# Side-chain swaps in a minibinder against a C-type cytochrome

An aspartate on a loop marks the binding site on this C-type cytochrome from Pseudomonadota, with acidic, aliphatic and aromatic surfaces around it. Nothing here is measured in an assay: all structures and effects on binding are computed predictions.

Target sequence: MKRFTQAILTAALCSSLPALADATDAVARGRYLVEVADCNGCHTAGFAESGGAVPEADRLTGMNVGFSGPWGVSYPANLRLSAAGMSERDWLARARAGGLPPMPWPALKAMSDTDLRAIYAYLRALGPAGVAAPGALPPGAPIPTAHFVFVPQPPTRVASAAGKH

Starting binder, 67 residues: GKPLKPSDYLAAYVYARLRFNEEPGFPIEEGLRFKRAFRYIMEKYKDNEEIDLDKFAEEVIEYYRSH

That aspartate, target Asp38, hydrogen bonds to binder Tyr13 and touches binder Lys35. The binder's first helix lies against target Phe67, Phe148 and Phe150, while its second meets target Glu35, Val36 and Ala37. Each candidate combines several swaps in the binder and is compared with the current lead, initially the starting design.

## Helix 1 and the following loop

With phenylalanine 26 to glycine and glutamate 50 to asparagine, the binder is predicted to rank below the current lead. Binder Phe26 rests on target Ala110 and Met111, whereas binder Glu50 has no stable partner. The candidate cannot be placed reliably, but losing the ring and loosening the loop is a plausible cause.

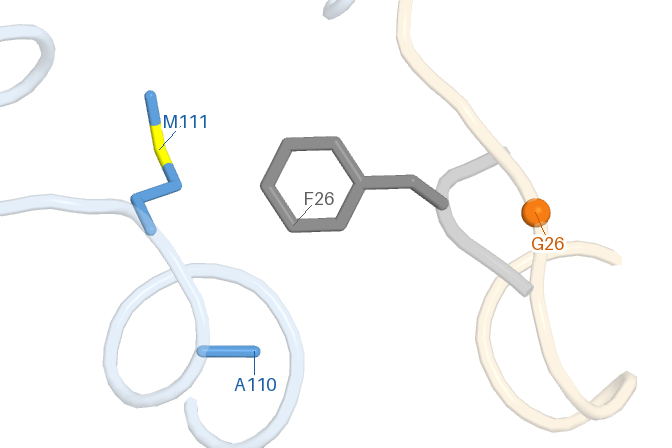
Phenylalanine 26 to glycine, overlaid on the lead's pose, with the old side chain gray, the new residue orange, and target Ala110 and Met111 blue. Only one of the repeated predictions is pictured each time, with dashes for its possible hydrogen bonds; the text counts only contacts that most of the models share.

Placing proline 6 to leucine and asparagine 21 to aspartate in the current lead shifts predicted binding unfavorably. In the lead, Pro6 touches target Glu49 and Asn21 touches target Pro104. No dependable pose emerges. Either losing proline's rigidity or adding a charge beside a nonpolar ring could be responsible.

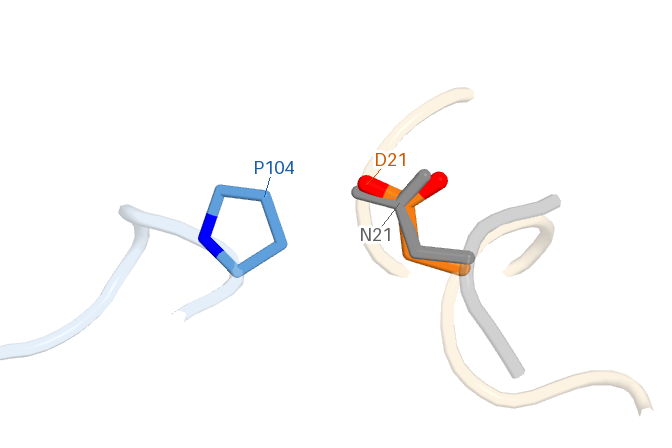
Asparagine 21 to aspartate, overlaid on the lead's pose beside target Pro104.

The candidate with leucine 10 to asparagine and arginine 17 to leucine is predicted to be a weaker binder than the current lead. Binder Leu10 sits against target Met63 and Phe148, and binder Arg17 hydrogen bonds to the backbone of target Ala37. The new pose is uncertain, but both swaps appear mismatched: an amide faces a hydrophobic patch, and a hydrocarbon replaces a hydrogen-bond donor.

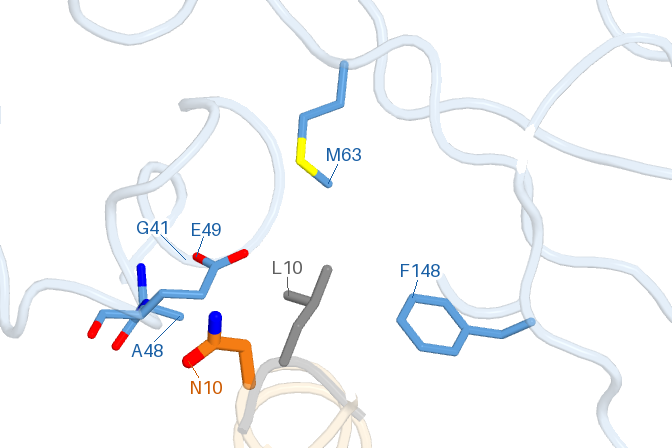
Leucine 10 to asparagine, overlaid on the lead's pose near target Glu49, Met63 and Phe148.

## Helix 2 and its neighbors

Carrying tyrosine 9 to isoleucine, leucine 32 to isoleucine and lysine 35 to arginine, the binder is expected to be much stronger than the current lead. Ile9 meets target Glu49, where tyrosine had no lasting contact. Ile32 stays against target Val36 and adds a backbone-to-backbone hydrogen bond with it. Arg35 gives up lysine's backbone hydrogen bond but forms salt bridges to target Asp38 as well as Glu35, as suits a broad guanidinium group.

Elsewhere, binder Arg17 trades its bond to target Ala37 for a salt bridge with Asp38, and binder Leu18 and Phe26 reach target Trp71 and Pro104, respectively. The swaps share the credit, and all three are carried forward.

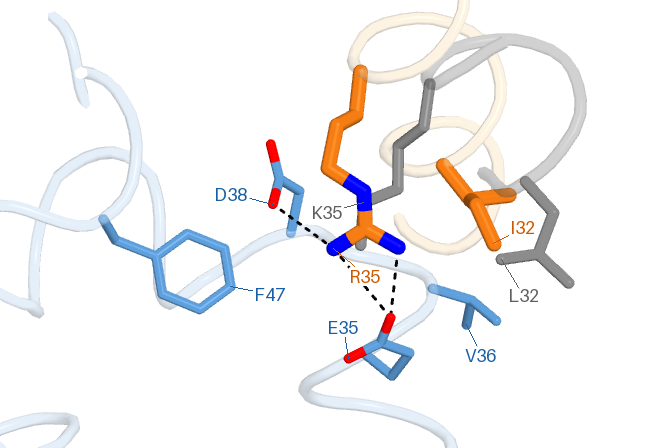
Lysine 35 to arginine and leucine 32 to isoleucine, with target Glu35, Val36, Asp38 and Phe47.

The candidate with proline 27 to threonine and glutamate 30 to aspartate is predicted to bind more avidly than the current lead. Thr27 only grazes target Ala107, and position 30 only brushes target Val36 before and after, so direct contacts explain little. The effect may be indirect: binder Arg17 regains its bond to target Ala37, binder Ile28 reaches target Leu108, and binder Glu29 pairs with target Arg29. Both swaps join the lead.

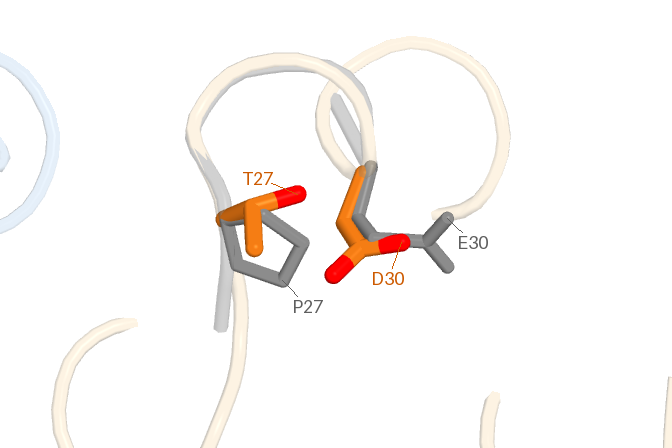
Glutamate 30 to aspartate and proline 27 to threonine, with no target residue near enough to draw.

## Around target Pro102 and Pro104

With serine 7 to glycine, asparagine 21 to threonine and isoleucine 28 to phenylalanine, the binder is expected to rank far below the current lead. Gly7 loses target Phe148, and Thr21 lacks the hydrogen bond that Asn21 now makes to the backbone of target Pro102. Phe28 adds target Pro104 to isoleucine's contacts, but the pose shifts, perhaps to fit the ring, and binder Val14 and Leu18 leave target Pro102 and Trp71, respectively.

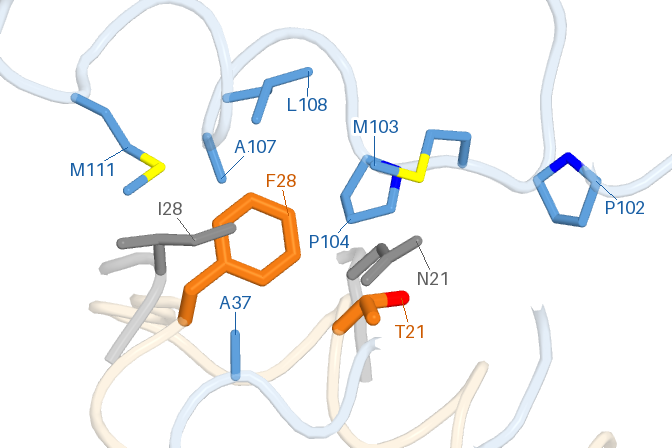
Isoleucine 28 to phenylalanine and asparagine 21 to threonine, with target Ala37, Pro102, Pro104 and Leu108.

Introducing isoleucine 9 to tyrosine and asparagine 21 to threonine into the current lead shifts modelled binding sharply for the worse. In the lead, these positions touch target Glu49 and hydrogen bond to target Pro102, respectively. The candidate has no trustworthy pose, although threonine may again be too short to make that bond.

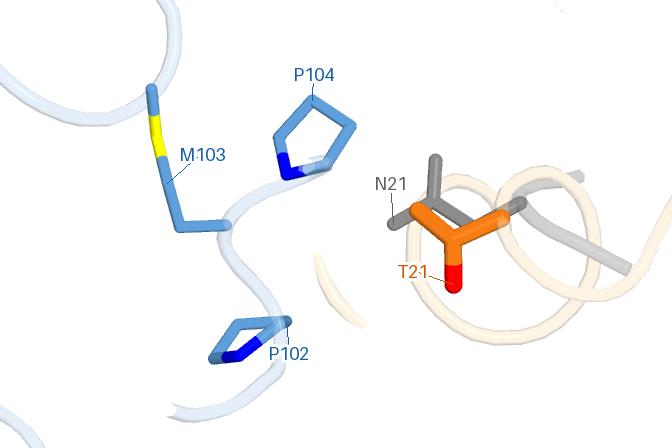
Asparagine 21 to threonine, with target Pro102, Met103 and Pro104.

## Target Asp38 and the preceding helix

Built from the current lead, the candidate with alanine 11 to tyrosine, tyrosine 13 to leucine and arginine 19 to tyrosine is predicted to be much the weaker binder. Its placement is unresolved. Leucine cannot reproduce the hydrogen bond from Tyr13 to target Asp38, and a ring replacing Ala11 may crowd target Phe148. Binder Arg19 has no regular contact to lose.

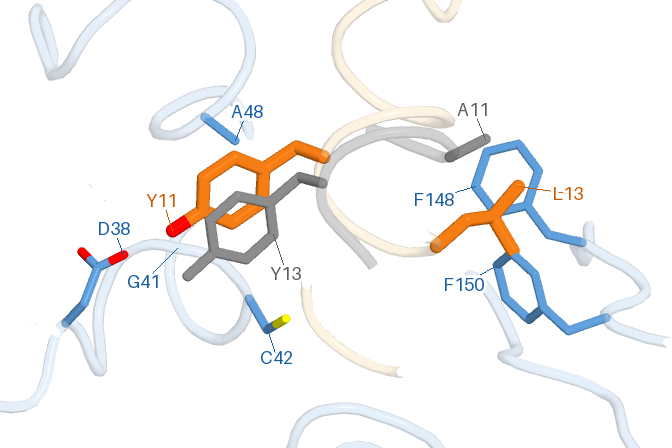
Tyrosine 13 to leucine and alanine 11 to tyrosine, overlaid on the lead's pose near target Asp38, Cys42 and Phe148.

Carrying glutamate 29 to arginine and aspartate 54 to valine, the binder is computed to be far weaker than the current lead. Binder Glu29 forms a salt bridge with target Arg29, while binder Asp54 has no consistent partner. Repulsion between the arginines is a reasonable inference, though no reliable pose confirms it.

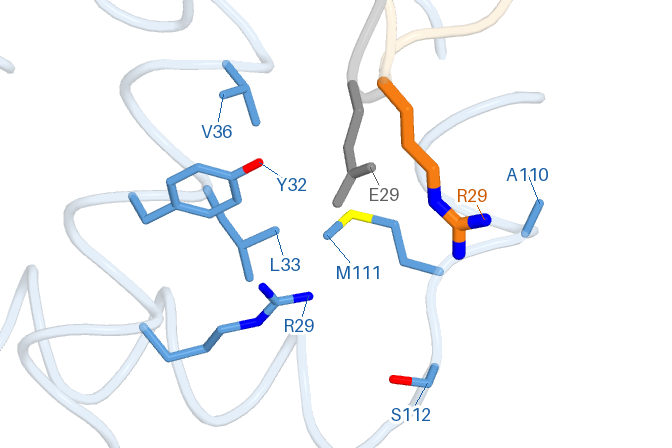
Glutamate 29 to arginine, overlaid on the lead's pose near target Arg29, Tyr32 and Val36.

The candidate with phenylalanine 26 to glycine and isoleucine 32 to leucine is expected to bind far less avidly than the current lead. Phe26 covers target Pro104 and Ala107, whereas glycine scarcely reaches the latter. Leu32 still touches target Val36 but lacks the backbone hydrogen bond, and binder Ile28 loses target Leu108. Both Gly26 candidates fare poorly, suggesting that the ring matters.

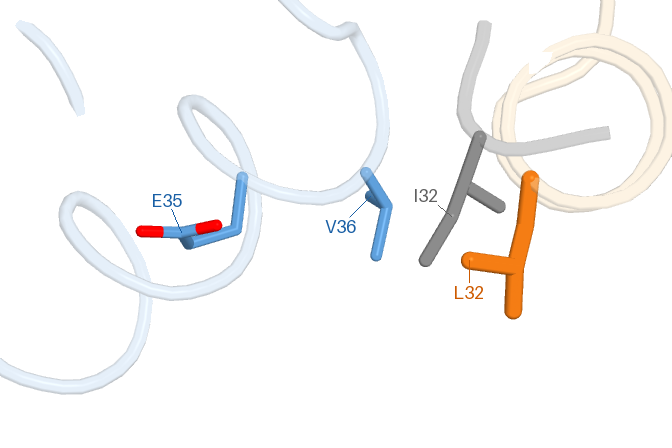
Isoleucine 32 to leucine, with target Glu35 and Val36.

With tyrosine 13 to isoleucine, phenylalanine 26 to tyrosine and isoleucine 28 to leucine, the binder is predicted to rank far below the current lead. It finds no convincing pose. Position 13 loses the hydroxyl suited to target Asp38, position 26 gains one near nonpolar target Pro104, and position 28 changes shape against target Ala37 and Leu108. Any of these could contribute.

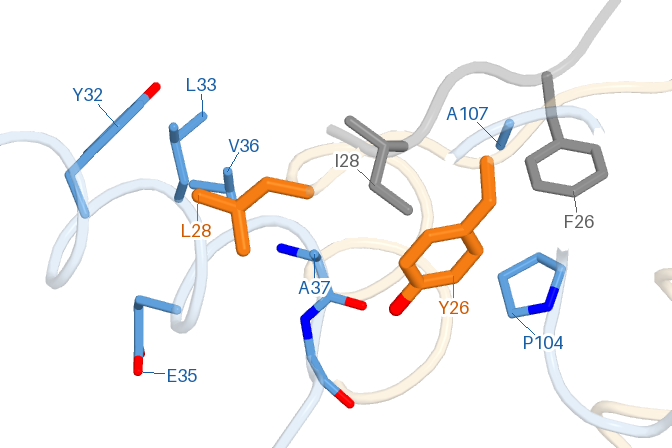
Isoleucine 28 to leucine and phenylalanine 26 to tyrosine, overlaid on the lead's pose near target Ala37, Pro104 and Ala107.

## Helix 3 and the interface edges

Adding isoleucine 9 to leucine, aspartate 54 to lysine and lysine 55 to serine to the current lead gives a large unfavorable shift in predicted binding. Leu9 keeps the contact with target Glu49, and positions 54 and 55 have no persistent partner before or after. Binder Arg17 and Arg39 lose hydrogen bonds to the backbones of target Ala37 and Gly51, but contacts at the swapped positions do not explain the drop.

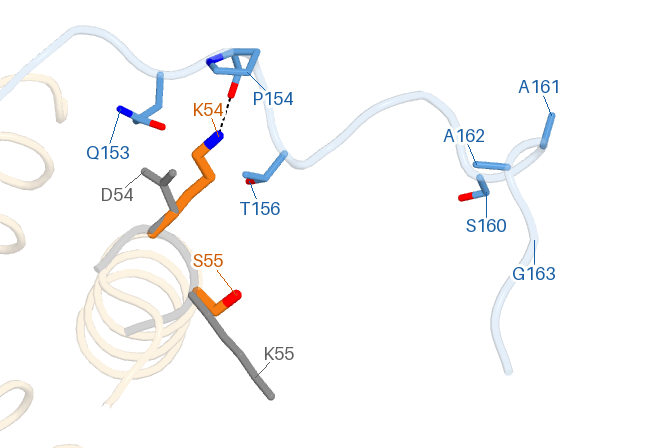
Aspartate 54 to lysine and lysine 55 to serine, with target Gln153, Pro154 and Ala161.

The candidate with asparagine 21 to aspartate, isoleucine 32 to valine and aspartate 54 to alanine is computed to be far weaker than the current lead. Asp21 still touches target Pro104, but its carboxylate cannot donate a hydrogen bond to target Pro102. Val32 loses the backbone bond to target Val36, and binder Ala54 remains unengaged. Packing against target Trp71, Pro102 and Phe148 also thins, which new hydrogen bonds from binder Arg17 and Arg35 apparently fail to offset.

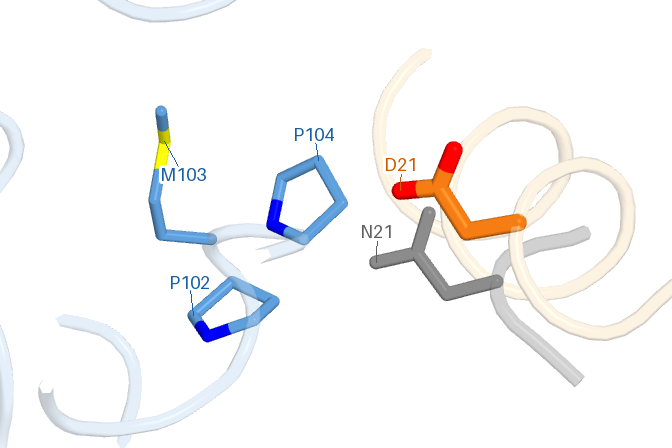
Asparagine 21 to aspartate, with target Pro102, Met103 and Pro104.

## Where helices 1 and 2 meet the target

Carrying tyrosine 13 to serine, isoleucine 28 to leucine and arginine 35 to asparagine, the binder is expected to be much weaker than the current lead. It adopts a different pose, with Ser13 near target Val131, Leu28 on target Met63 and Val65, and Asn35 bonded to target Thr61. Shortening the side chains that hold target Asp38 plausibly removes the original anchor.

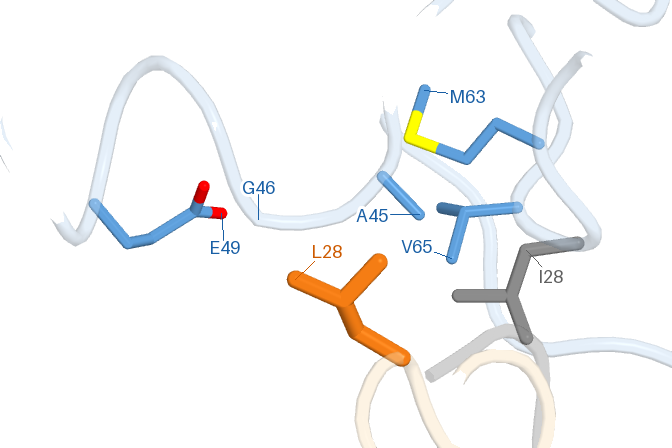
Isoleucine 28 to leucine, with the old binder overlaid on the new pose near target Ala45, Met63 and Val65.

The candidate with arginine 17 to phenylalanine and glycine 31 to arginine is predicted to bind much less avidly than the current lead. Phe17 touches target Pro104 instead of bonding to target Ala37. Arg31 lies against that alanine and loses glycine's backbone bond to target Val36. The pose shifts, possibly because this close approach leaves little room for a side chain.

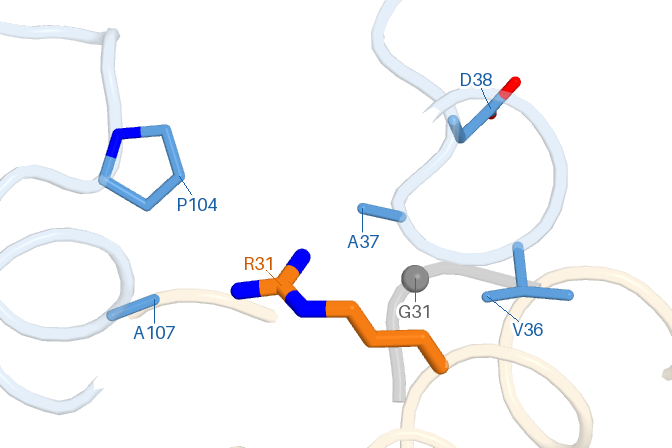
Glycine 31 to arginine, with target Val36, Ala37 and Asp38.

## The hydrophobic face of helix 1

With arginine 17, leucine 18 and glutamate 29 each swapped to valine, the binder is expected to rank far below the current lead. Its pose is uncertain. Valine's side chain can supply neither the hydrogen bond to target Ala37 nor the salt bridge to target Arg29, and it has less reach toward target Trp71. Its branching may also destabilize the helices.

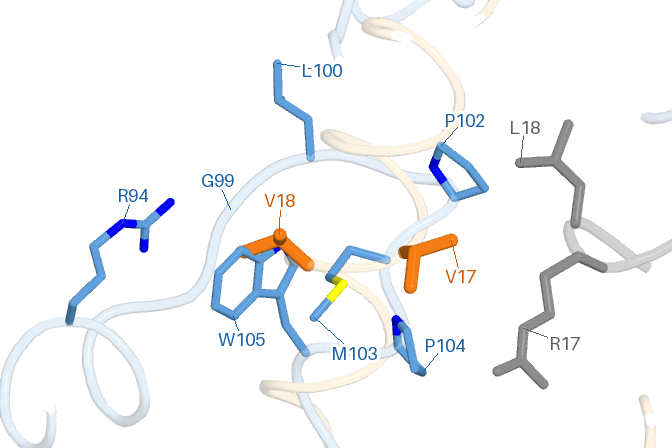
Leucine 18 to valine and arginine 17 to valine, overlaid on the lead's pose near target Pro102, Pro104 and Trp105.

Placing proline 6 to tyrosine, leucine 10 to phenylalanine and aspartate 52 to tyrosine in the current lead greatly worsens predicted binding. Phe10 keeps leucine's partners and adds target Cys42 and Phe67. However, Tyr6 loses target Glu49, Tyr52 loses a glancing contact with target Ala161, and binder Ser7 leaves target Phe148. Broader packing at one position need not improve the whole interface.

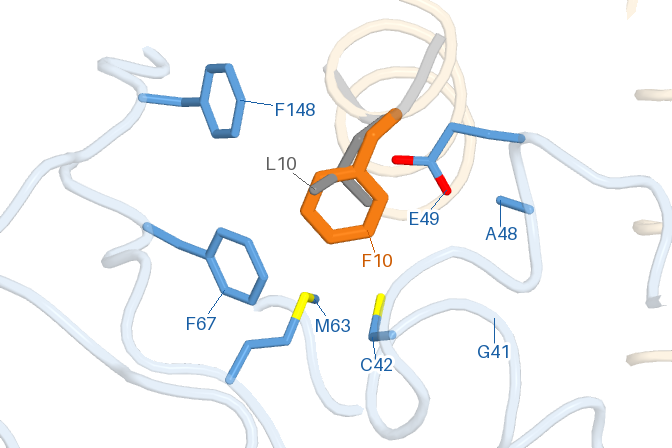
Leucine 10 to phenylalanine, with target Cys42, Glu49, Met63, Phe67 and Phe148.

Built from the current lead, the candidate with leucine 18 to valine and asparagine 21 to leucine is expected to be by far the weaker binder. Val18 keeps target Pro102 and Phe150 but falls short of Trp71. Leu21 touches target Pro104 without asparagine's hydrogen bond, and binder Phe26 loses that proline. Both reach and a polar donor may matter here.

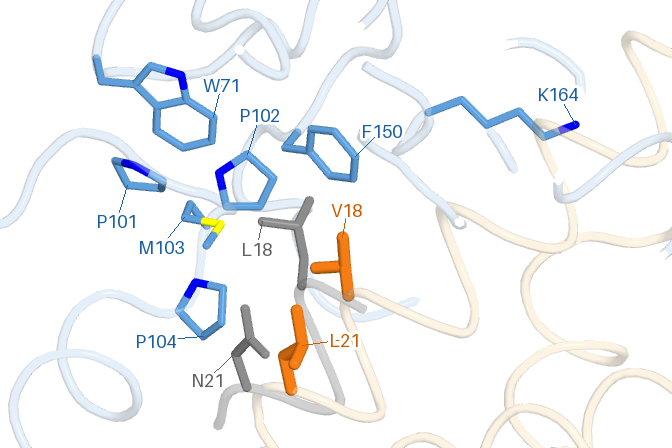
Leucine 18 to valine and asparagine 21 to leucine, with target Trp71, Pro102, Pro104 and Phe150.

## The whole interface

The best design carries tyrosine 9 to isoleucine, proline 27 to threonine, glutamate 30 to aspartate, leucine 32 to isoleucine and lysine 35 to arginine. It is predicted to bind far better than the start, and its interface is modelled with confidence.

Final sequence: GKPLKPSDILAAYVYARLRFNEEPGFTIEDGIRFRRAFRYIMEKYKDNEEIDLDKFAEEVIEYYRSH

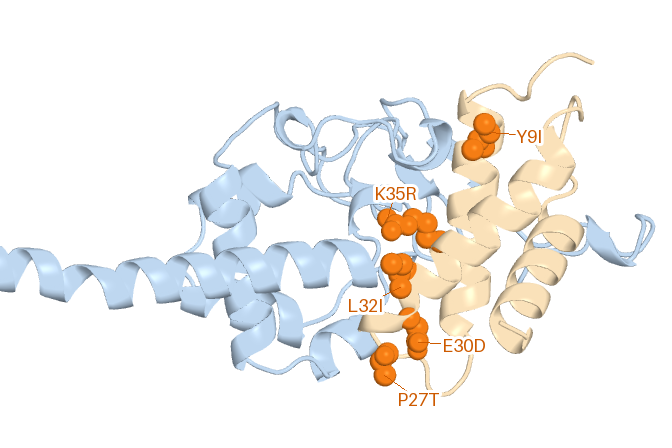
The final complex, with the target pale blue, the binder pale orange and side chains that differ from the start as orange spheres.

Because no swap is tested alone, the preferences at each position are inferences. Around target Asp38 and Glu35, the predictions favor a hydrogen-bonding aromatic at binder position 13 and arginine at 35. They also favor side-chain donors to the target backbone, namely binder Arg17 and Asn21, and an acid at 29 facing target Arg29. Binder Gly31 and Ile32 suit the close backbone approach to target Val36.

For packing, the predictions favor binder Leu10, Ala11, Val14 and Leu18 along the target's aromatic surface, and binder Pro6 and Ile9 beside target Glu49. Binder Phe26 and Ile28 cover the nonpolar stretch from target Pro104 to Met111, perhaps helped by binder Thr27 and Asp30. The predictions disfavor combinations that remove the donors, reverse the charge at 29, shorten the hydrophobic side chains at 18 or 26, or add bulk at 10, 11, 28 or 31.